Mutating a nanobody against a fungal thioesterase domain

The target is a thioesterase domain-containing protein from Tremellales, possibly just one domain of it. The site is mainly a helix near its N-terminus, along with nearby arginines and loops.

Target sequence: MKPTAEQEALWQSVATMAVYGRDAVRTMRLIETDEVPKADDRGRRRVEGYTIAWEGRVLEDWTNIVGTLHGAASAWIVDTCTSAAMVAIHTDTFWGPPMMAGMTLSMELQYLHAAPLGTKLKIAVTILKCTETLAILRCEITDLETGKLFVVGNHLKTWKPLKAKL

Starting nanobody: QVQLQESGGGLVQPGGSLRLSCAASGSISSILVWGWYRQPPGKQREWVATINNDDDIYYADSVKGRFAISRDNAKNTVYLQMNDLKPEDTAVYYCNATNFGRLSWGQGTQVTVSS

Folding the sequences together gives this model.
């Protein structure tokens, strides 16, 4: 589904605050997102299965010496986009401030095919599991035009909830 | 809560200029990112420009080199200087402020570029 103005503005806020990788983030565009599940009375959401996707490109400064997407750049993409997915579904009391998107506990990538310089990428994130303190996200980097799978990432994140307002 | 009010819209000929203003009130000390968005007739609202508290500035490709975003902390106001206006710039322009993922929108100001 196409992003709403609210979803686009939230992405632009994240992208505007970026320091590491800002040139790449600047070129990424939010292209697909599920409707964000309704929050309950405590500000929590049931987000398992939520998907969100970006368009990107293999930039010259992000290639390895043979002209394909650098493995470290792929890791950065997975980290950035899975974190942005958590921002997309947050509330004030569920994966929210001050520790927006929580912290990384572990991240694992499988590099399946090389993505040449200039390739248009689809970066798709799915939330597999999300509790008040733990999230498991899957990220797939594919060729936007052909669907060829380049990289699969799994990201385990943790978050410390804020004390509930009385 | 942040309240935003845009002003400065109007009718202008192609090649002309306008300066939009967005004044903020309320919980303004926590704003991290300011933005301008626009909604052309019959289209979805689209991003135009953003600026953060470190004055890092970003523009959509369609306005780069023609539009300039700036802010005045003393007046709690963000501006959009629009030069070399084209008919495709016709839209309602909205100001946006973001604070720890919480979004605030203004009510919009109409810009019409027509000969």
């Amino acid at each position: 589904m196409k992003p709403t103005a609210e979803q686009e503005a939230l992405w632009q806020s994240v992208a505007t605050m970026a320091v590491y990788g800002r040139d790449a983030v600047r070129t990424m565009r939010l292209i697909e997102t599920d409707e964000v599940p309704k929050a309950d009375d405590r500000g929590r959401r049931r987000v398992e299965g939520y998907t969100i996707a970006w368009e990107g490109r293999v930039l010259e400064d992000w290639t390895n010496i043979v002209g394909t997407l650098h493995g470290a750049a792929s890791a950065w993409i997975v980290d950035t986009c899975t974190s942005a997915a958590m921002v997309a579904i947050h509330t004030d009391t569920f994966w929210g401030p001050p520790m927006m998107a929580g912290m990384t506990l572990s991240m694992e990538l499988q590099y399946l095919h090389a993505a040449p310089l200039g390739t248009k990428l689809k970066i798709a994130v799915t939330i597999l599991k999300c509790t008040e303190t733990l999230a498991i996200l899957r990220c797939e980097i594919t060729d936007l035009e052909t669907g060829k799978l380049f990289v699969v990432g799994n990201h385990l994140k943790t978050w410390k909830p804020l004390k509930a307002k009385l | 809560q942040v309240q935003l009010q845009e002003s400065g819209g109007g009718l202008v000929q192609p090649g002309g200029s306008l300066r939009l203003s967005c004044a903020a009130s309320g919980s303004i000390s926590s704003i991290l990112v300011w933005g301008w968005y626009r909604q052309p007739p019959g289209k979805q609202r689209e991003w135009v420009a953003t600026i953060n508290n470190d004055d890092d500035i970003y523009y959509a490709d369609s306005v780069k080199g023609r539009f300039a975003i700036s802010r005045d902390n003393a007046k709690n106001t963000v501006y959009l200087q629009m030069n070399d206006l084209k008919p495709e710039d016709t839209a309602v322009y909205y100001c946006n402020a973001t604070n720890f993922g919480r979004l605030s929108w203004g009510q919009g100001t109409q810009v019409t570029v027509s000969s």

Residues are numbered sequentially along each chain, without an antibody scheme. All structures and effects on binding here are computed predictions, not measurements.

Initially, the nanobody's CDR1 lies against target Ser13, Thr16 and Met17, and CDR2 hydrogen-bonds to Thr16. CDR3 and the framework cover the start of the helix, with CDR3 also reaching the loops.

What does D56R do in CDR2? The mutant is a far better predicted binder and becomes the best design so far. This is surprising, because Asp56 forms a salt bridge with target Arg22, whereas Arg56 packs against it, bringing like charges together. Arginines can stack, but these contacts do not explain so large a gain.

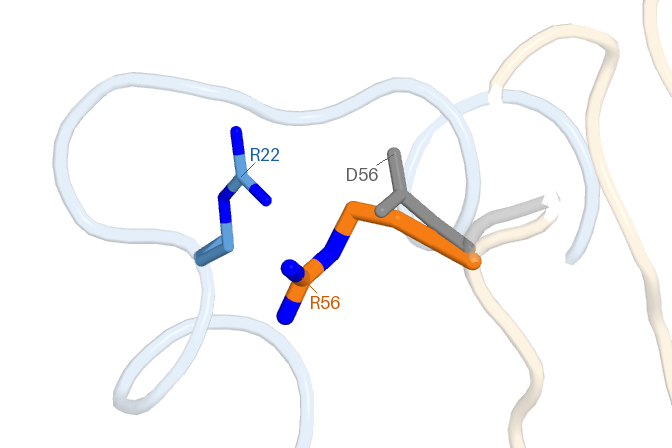
D56R beside target Arg22, with the old side chain gray, the new one orange and the target's residues blue. Dashes in these pictures mark polar contacts in a single prediction; a bond that most other predictions lack is treated as absent in the text.

How do T98E and F100L fare in CDR3? Computed binding goes down sharply, and both are discarded. Thr98 had touched target Ser13, and Phe100 had rested on target Pro97 and Met100. The mutant cannot be placed reliably, so neither the added charge nor the lost ring can be singled out.

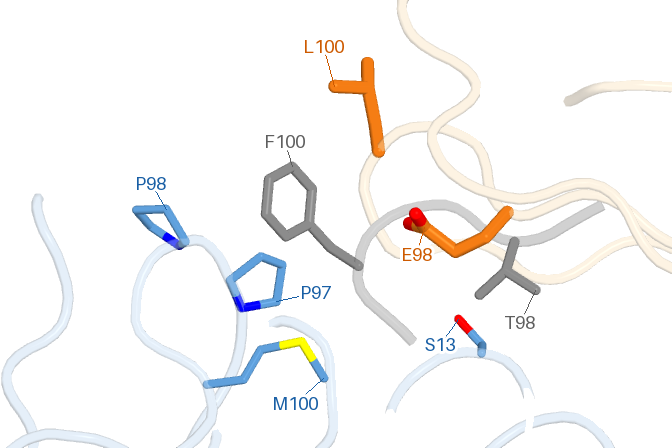
F100L and T98E laid onto the earlier pose, near target Ser13, Pro97, Pro98 and Met100.

What about Y58N in CDR2 with G101S in CDR3? The pair is expected to enhance affinity and is kept. Tyr58 lay against target Thr16 and Arg26; the smaller Asn58 hydrogen-bonds to both and to the Ala15 backbone. Ser101 bonds to target Asp92, using a hydroxyl that glycine lacks. The nanobody's Ile57 also gains a backbone bond to Arg26, and Phe100 gains contact with target Leu10 and Ser13. The new polar links plausibly help, though the credit cannot be divided.

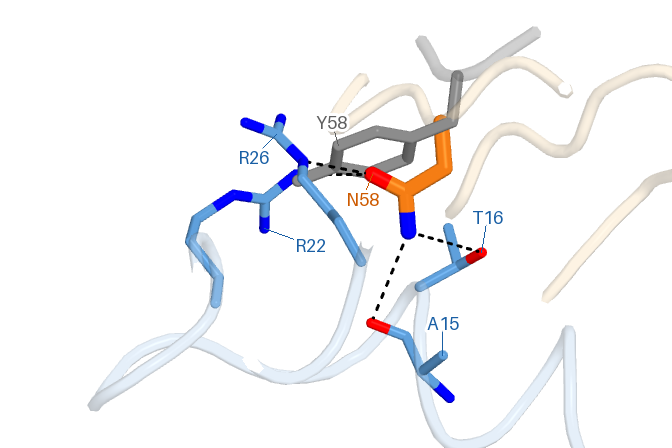
Y58N among target Ala15, Thr16, Arg22 and Arg26.

What happens with T98Y? Predicted binding is about the same, so threonine stays. Thr98 now only grazes target Ser13, while tyrosine reaches Leu10, Ser13 and Met17. However, the nanobody's Asn52, Asn58 and Phe100 each lose a contact, which may cancel the benefit.

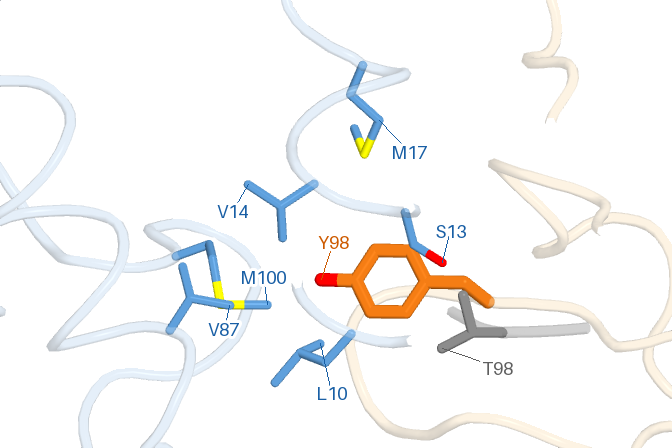
T98Y near target Leu10, Ser13 and Met17.

And V33I, R56K, F100G and S101P together? This mutant is expected to be a much weaker binder and is dropped. It has no dependable pose, so any cause is a guess. Glycine removes the Phe100 ring from target Leu10, Ser13, Val14, Met17 and Met100, proline lacks the hydroxyl that bonded to Asp92, and isoleucine adds bulk where CDR1 meets the helix.

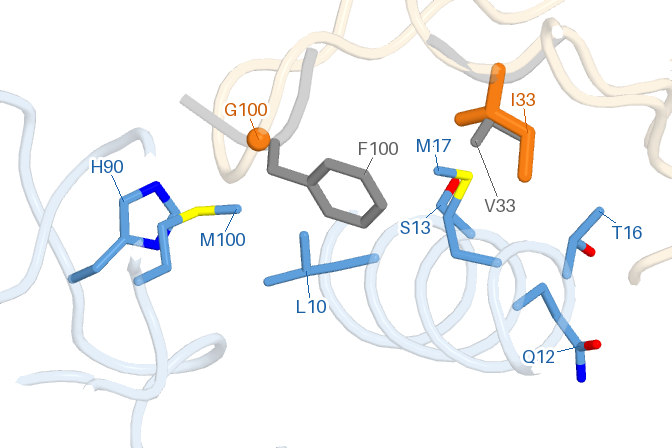
F100G and V33I laid onto the earlier pose, near target Leu10, Ser13, Thr16, Met17 and Met100.

Where do N53D and F100I lead? The mutant is predicted to bind far worse and is set aside. Position 53 in CDR2 scarcely meets target Met17 with either residue. Ile100 keeps only Ser13 and Val14 of phenylalanine's partners and loses the backbone bond to target His90, while Ile57 loses its bond to Arg26. Poorer filling of this largely hydrophobic patch is a likely cost, although the new charge may contribute.

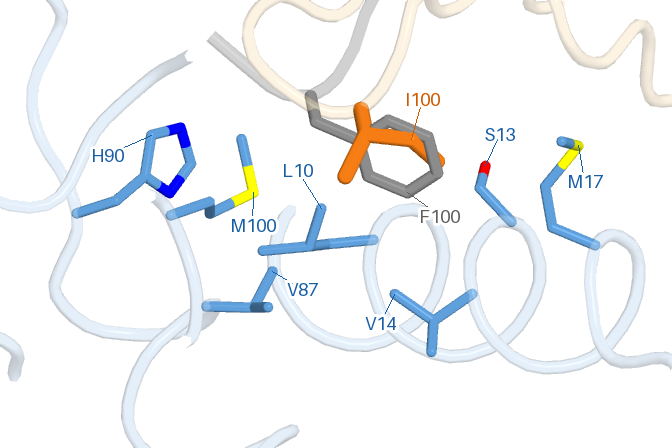
F100I among target Leu10, Ser13, Val14, Met17, His90 and Met100.

How does T98L compare? It is expected to reduce affinity, and Thr98 remains. Leucine packs against target Ser13 and Met17, but the nanobody's Phe100 loses Leu10 and Ser13, and Asn52 loses Met17. Leucine seems to gain its contacts at its neighbours' expense.

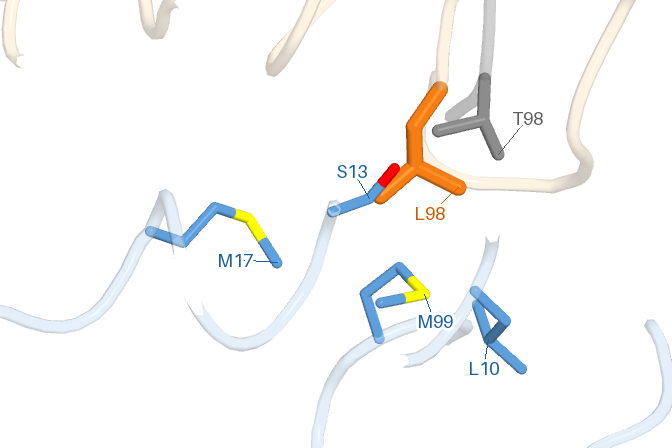
T98L near target Leu10, Ser13 and Met17.

What does R56F change? Computed binding holds roughly level, and Arg56 is retained. The ring replaces the like-charge pairing with packing on target Thr16, Arg22 and Arg26, while Asn58 stops packing on Arg26. Since a neutral residue serves as well, the earlier gain may owe more to removing aspartate than to adding positive charge.

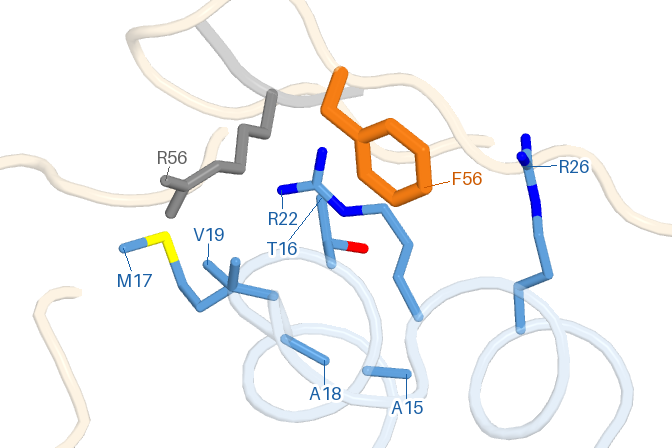
R56F beside target Thr16, Arg22 and Arg26.

What is the effect of F100P alone? The mutant is a poorer predicted binder and is not kept. Proline touches only target Pro97, giving up the hydrophobic patch and the backbone bond to His90. A new hydrogen bond from Thr98 to target Ser13 apparently cannot compensate. This single mutation is the most direct evidence for Phe100's value.

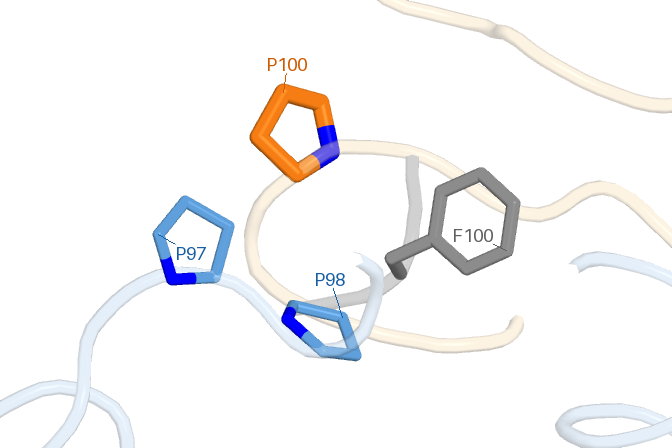
F100P near target Pro97 and Pro98, with the old binder laid onto the new pose.

What follows from V33I, N58V, T98I and S101N? Predicted affinity falls steeply, and none is adopted. Valine cannot make Asn58's side-chain hydrogen bonds, and asparagine alters the group that bonded to target Asp92. With no trustworthy pose, these remain only suspects, as do the two isoleucines facing the helix.

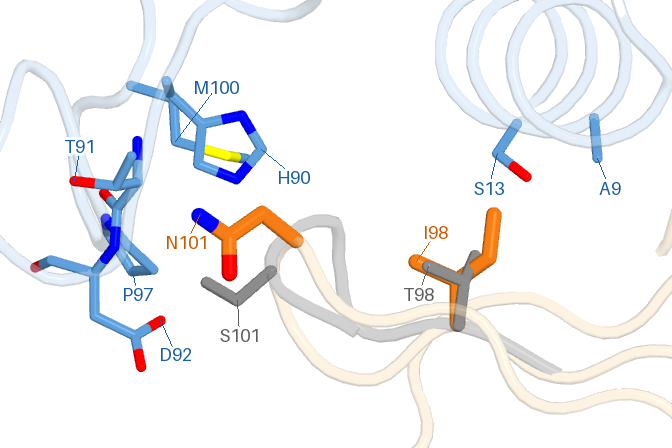
S101N and T98I laid onto the earlier pose, near target Ala9, Ser13, His90 and Asp92.

How about V33T, R56G, F100I and S101G? The mutant is expected to be a weaker binder and is passed over. Thr33 hydrogen-bonds to target Ser13 but gives up valine's packing on Thr16 and Met17. Ile100 keeps only Met17 and Met100, both glycines make little contact, and the bond to Asp92 disappears. CDR2 also loses bonds to Thr16 and Arg26. New framework contacts with target Glu8 and Ala9 may soften these losses.

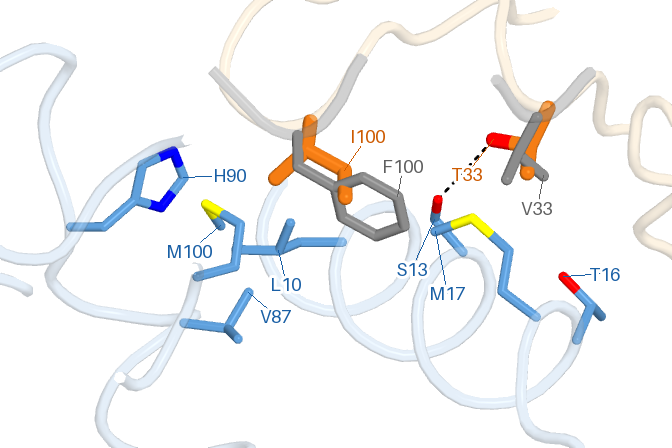
F100I and V33T near target Leu10, Ser13, Thr16, Met17 and Met100.

What comes of T50H, N52V, N96L and L103H? Computed binding drops greatly, so all four are left behind. In CDR2, Thr50 and Asn52 had hydrogen-bonded to target Thr16; in CDR3, Asn96 had brushed Ala9 and Leu103 had packed on Glu6. Disrupting the two bonds is a plausible cause, but no reliable pose exists to confirm it.

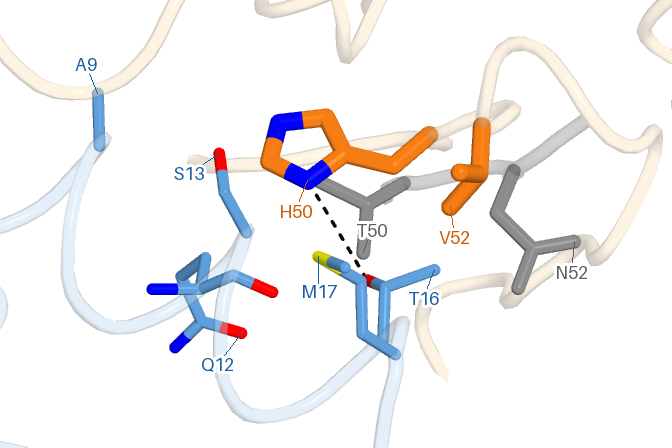
T50H and N52V laid onto the earlier pose, near target Gln12, Ser13, Thr16 and Met17.

What do L32K, I57T, T98H and N99T do together? The mutant is predicted to bind better and becomes the best design so far. His98 packs against target Ala9, Leu10 and Ser13, and unlike with tyrosine or leucine there, Phe100 keeps its contacts. Lys32 in CDR1 only skims target Met17, as leucine did, Thr57 preserves the backbone bond to Arg26, and position 99 still has no lasting contact. The framework's Trp105 loses Ala9. Histidine is the most visible explanation, but it is never tested alone.

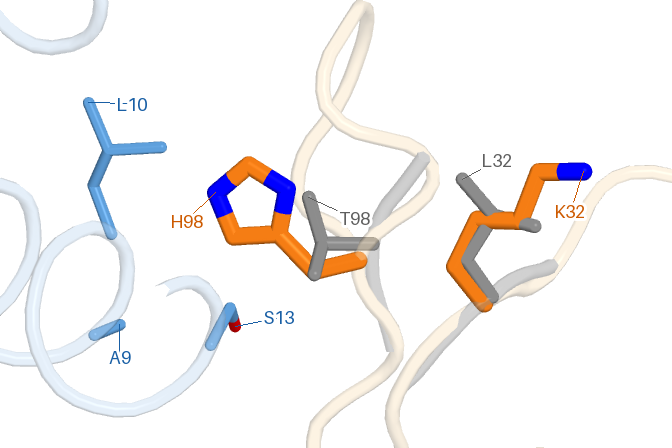
T98H and L32K, with target Ala9, Leu10 and Ser13.

How does R56N fare on this background? Expected affinity is essentially unchanged, so arginine stays. Asn56 still packs on target Arg22 and adds hydrogen bonds to Arg26 and the Thr16 backbone, but Asn58 loses its bond to Thr16. Position 56 again appears tolerant of a neutral side chain.

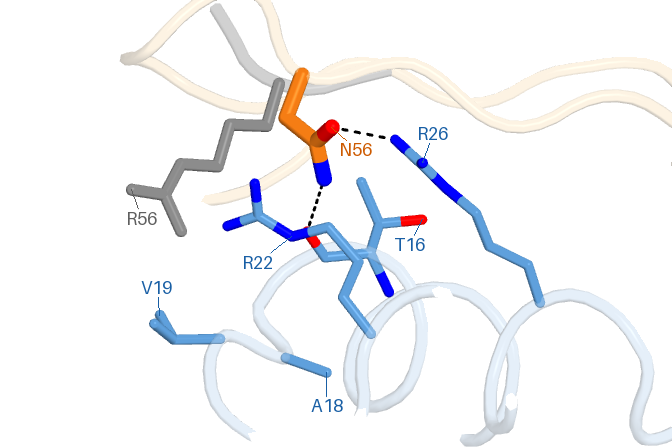
R56N near target Thr16, Arg22 and Arg26.

And what of T50E, R56K, N58Q and L103F? The mutant is a much poorer predicted binder and is not carried forward. Longer side chains at 50 and 58 could upset the bonds to target Thr16 and Arg26, and phenylalanine could crowd Glu6 and Ala9, where Leu103 sat. The pose is too uncertain to tell, or to judge Lys56.

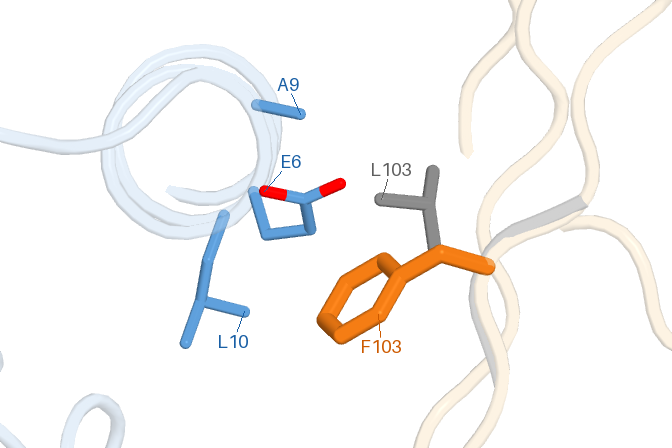
L103F laid onto the earlier pose, near target Glu6, Ala9 and Leu10.

The best design overall carries L32K, D56R, I57T, Y58N, T98H, N99T, and G101S. It has a confidently modelled interface and is predicted to bind far better than the starting nanobody.

Final nanobody: QVQLQESGGGLVQPGGSLRLSCAASGSISSIKVWGWYRQPPGKQREWVATINNDDRTNYADSVKGRFAISRDNAKNTVYLQMNDLKPEDTAVYYCNAHTFSRLSWGQGTQVTVSS

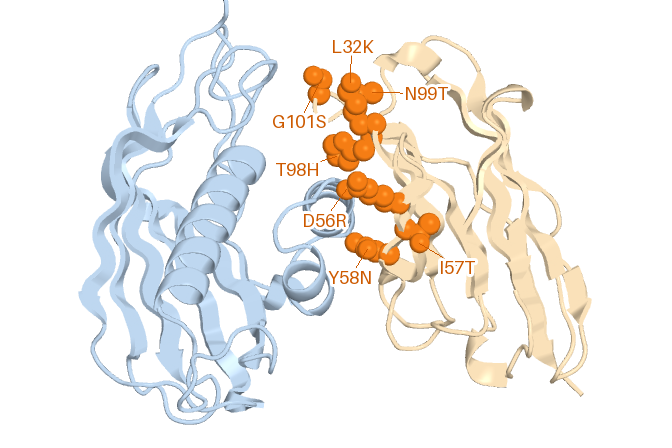
The whole final complex, with the target pale blue, the binder pale orange and side chains that differ from the start as orange spheres.

For this target, the predictions favor compact polar side chains in CDR2: Thr50, Asn52 and Asn58, bonding to target Thr16 and, for Asn58, Arg26. Val33 in CDR1 supplies packing on the helix. Support for these four comes from contacts and combined mutations only. At nanobody position 56, arginine, phenylalanine and asparagine do comparably well, while aspartate is best avoided despite its salt bridge.

In CDR3, the predictions favor the large ring of Phe100 against target Leu10, Val14, Met17 and Met100, and, more tentatively, the Ser101 hydroxyl at Asp92 and His98 along the helix. They argue against leucine at 98 and smaller residues at 100, and suggest that a new contact is worth little when it costs a neighbouring residue its own.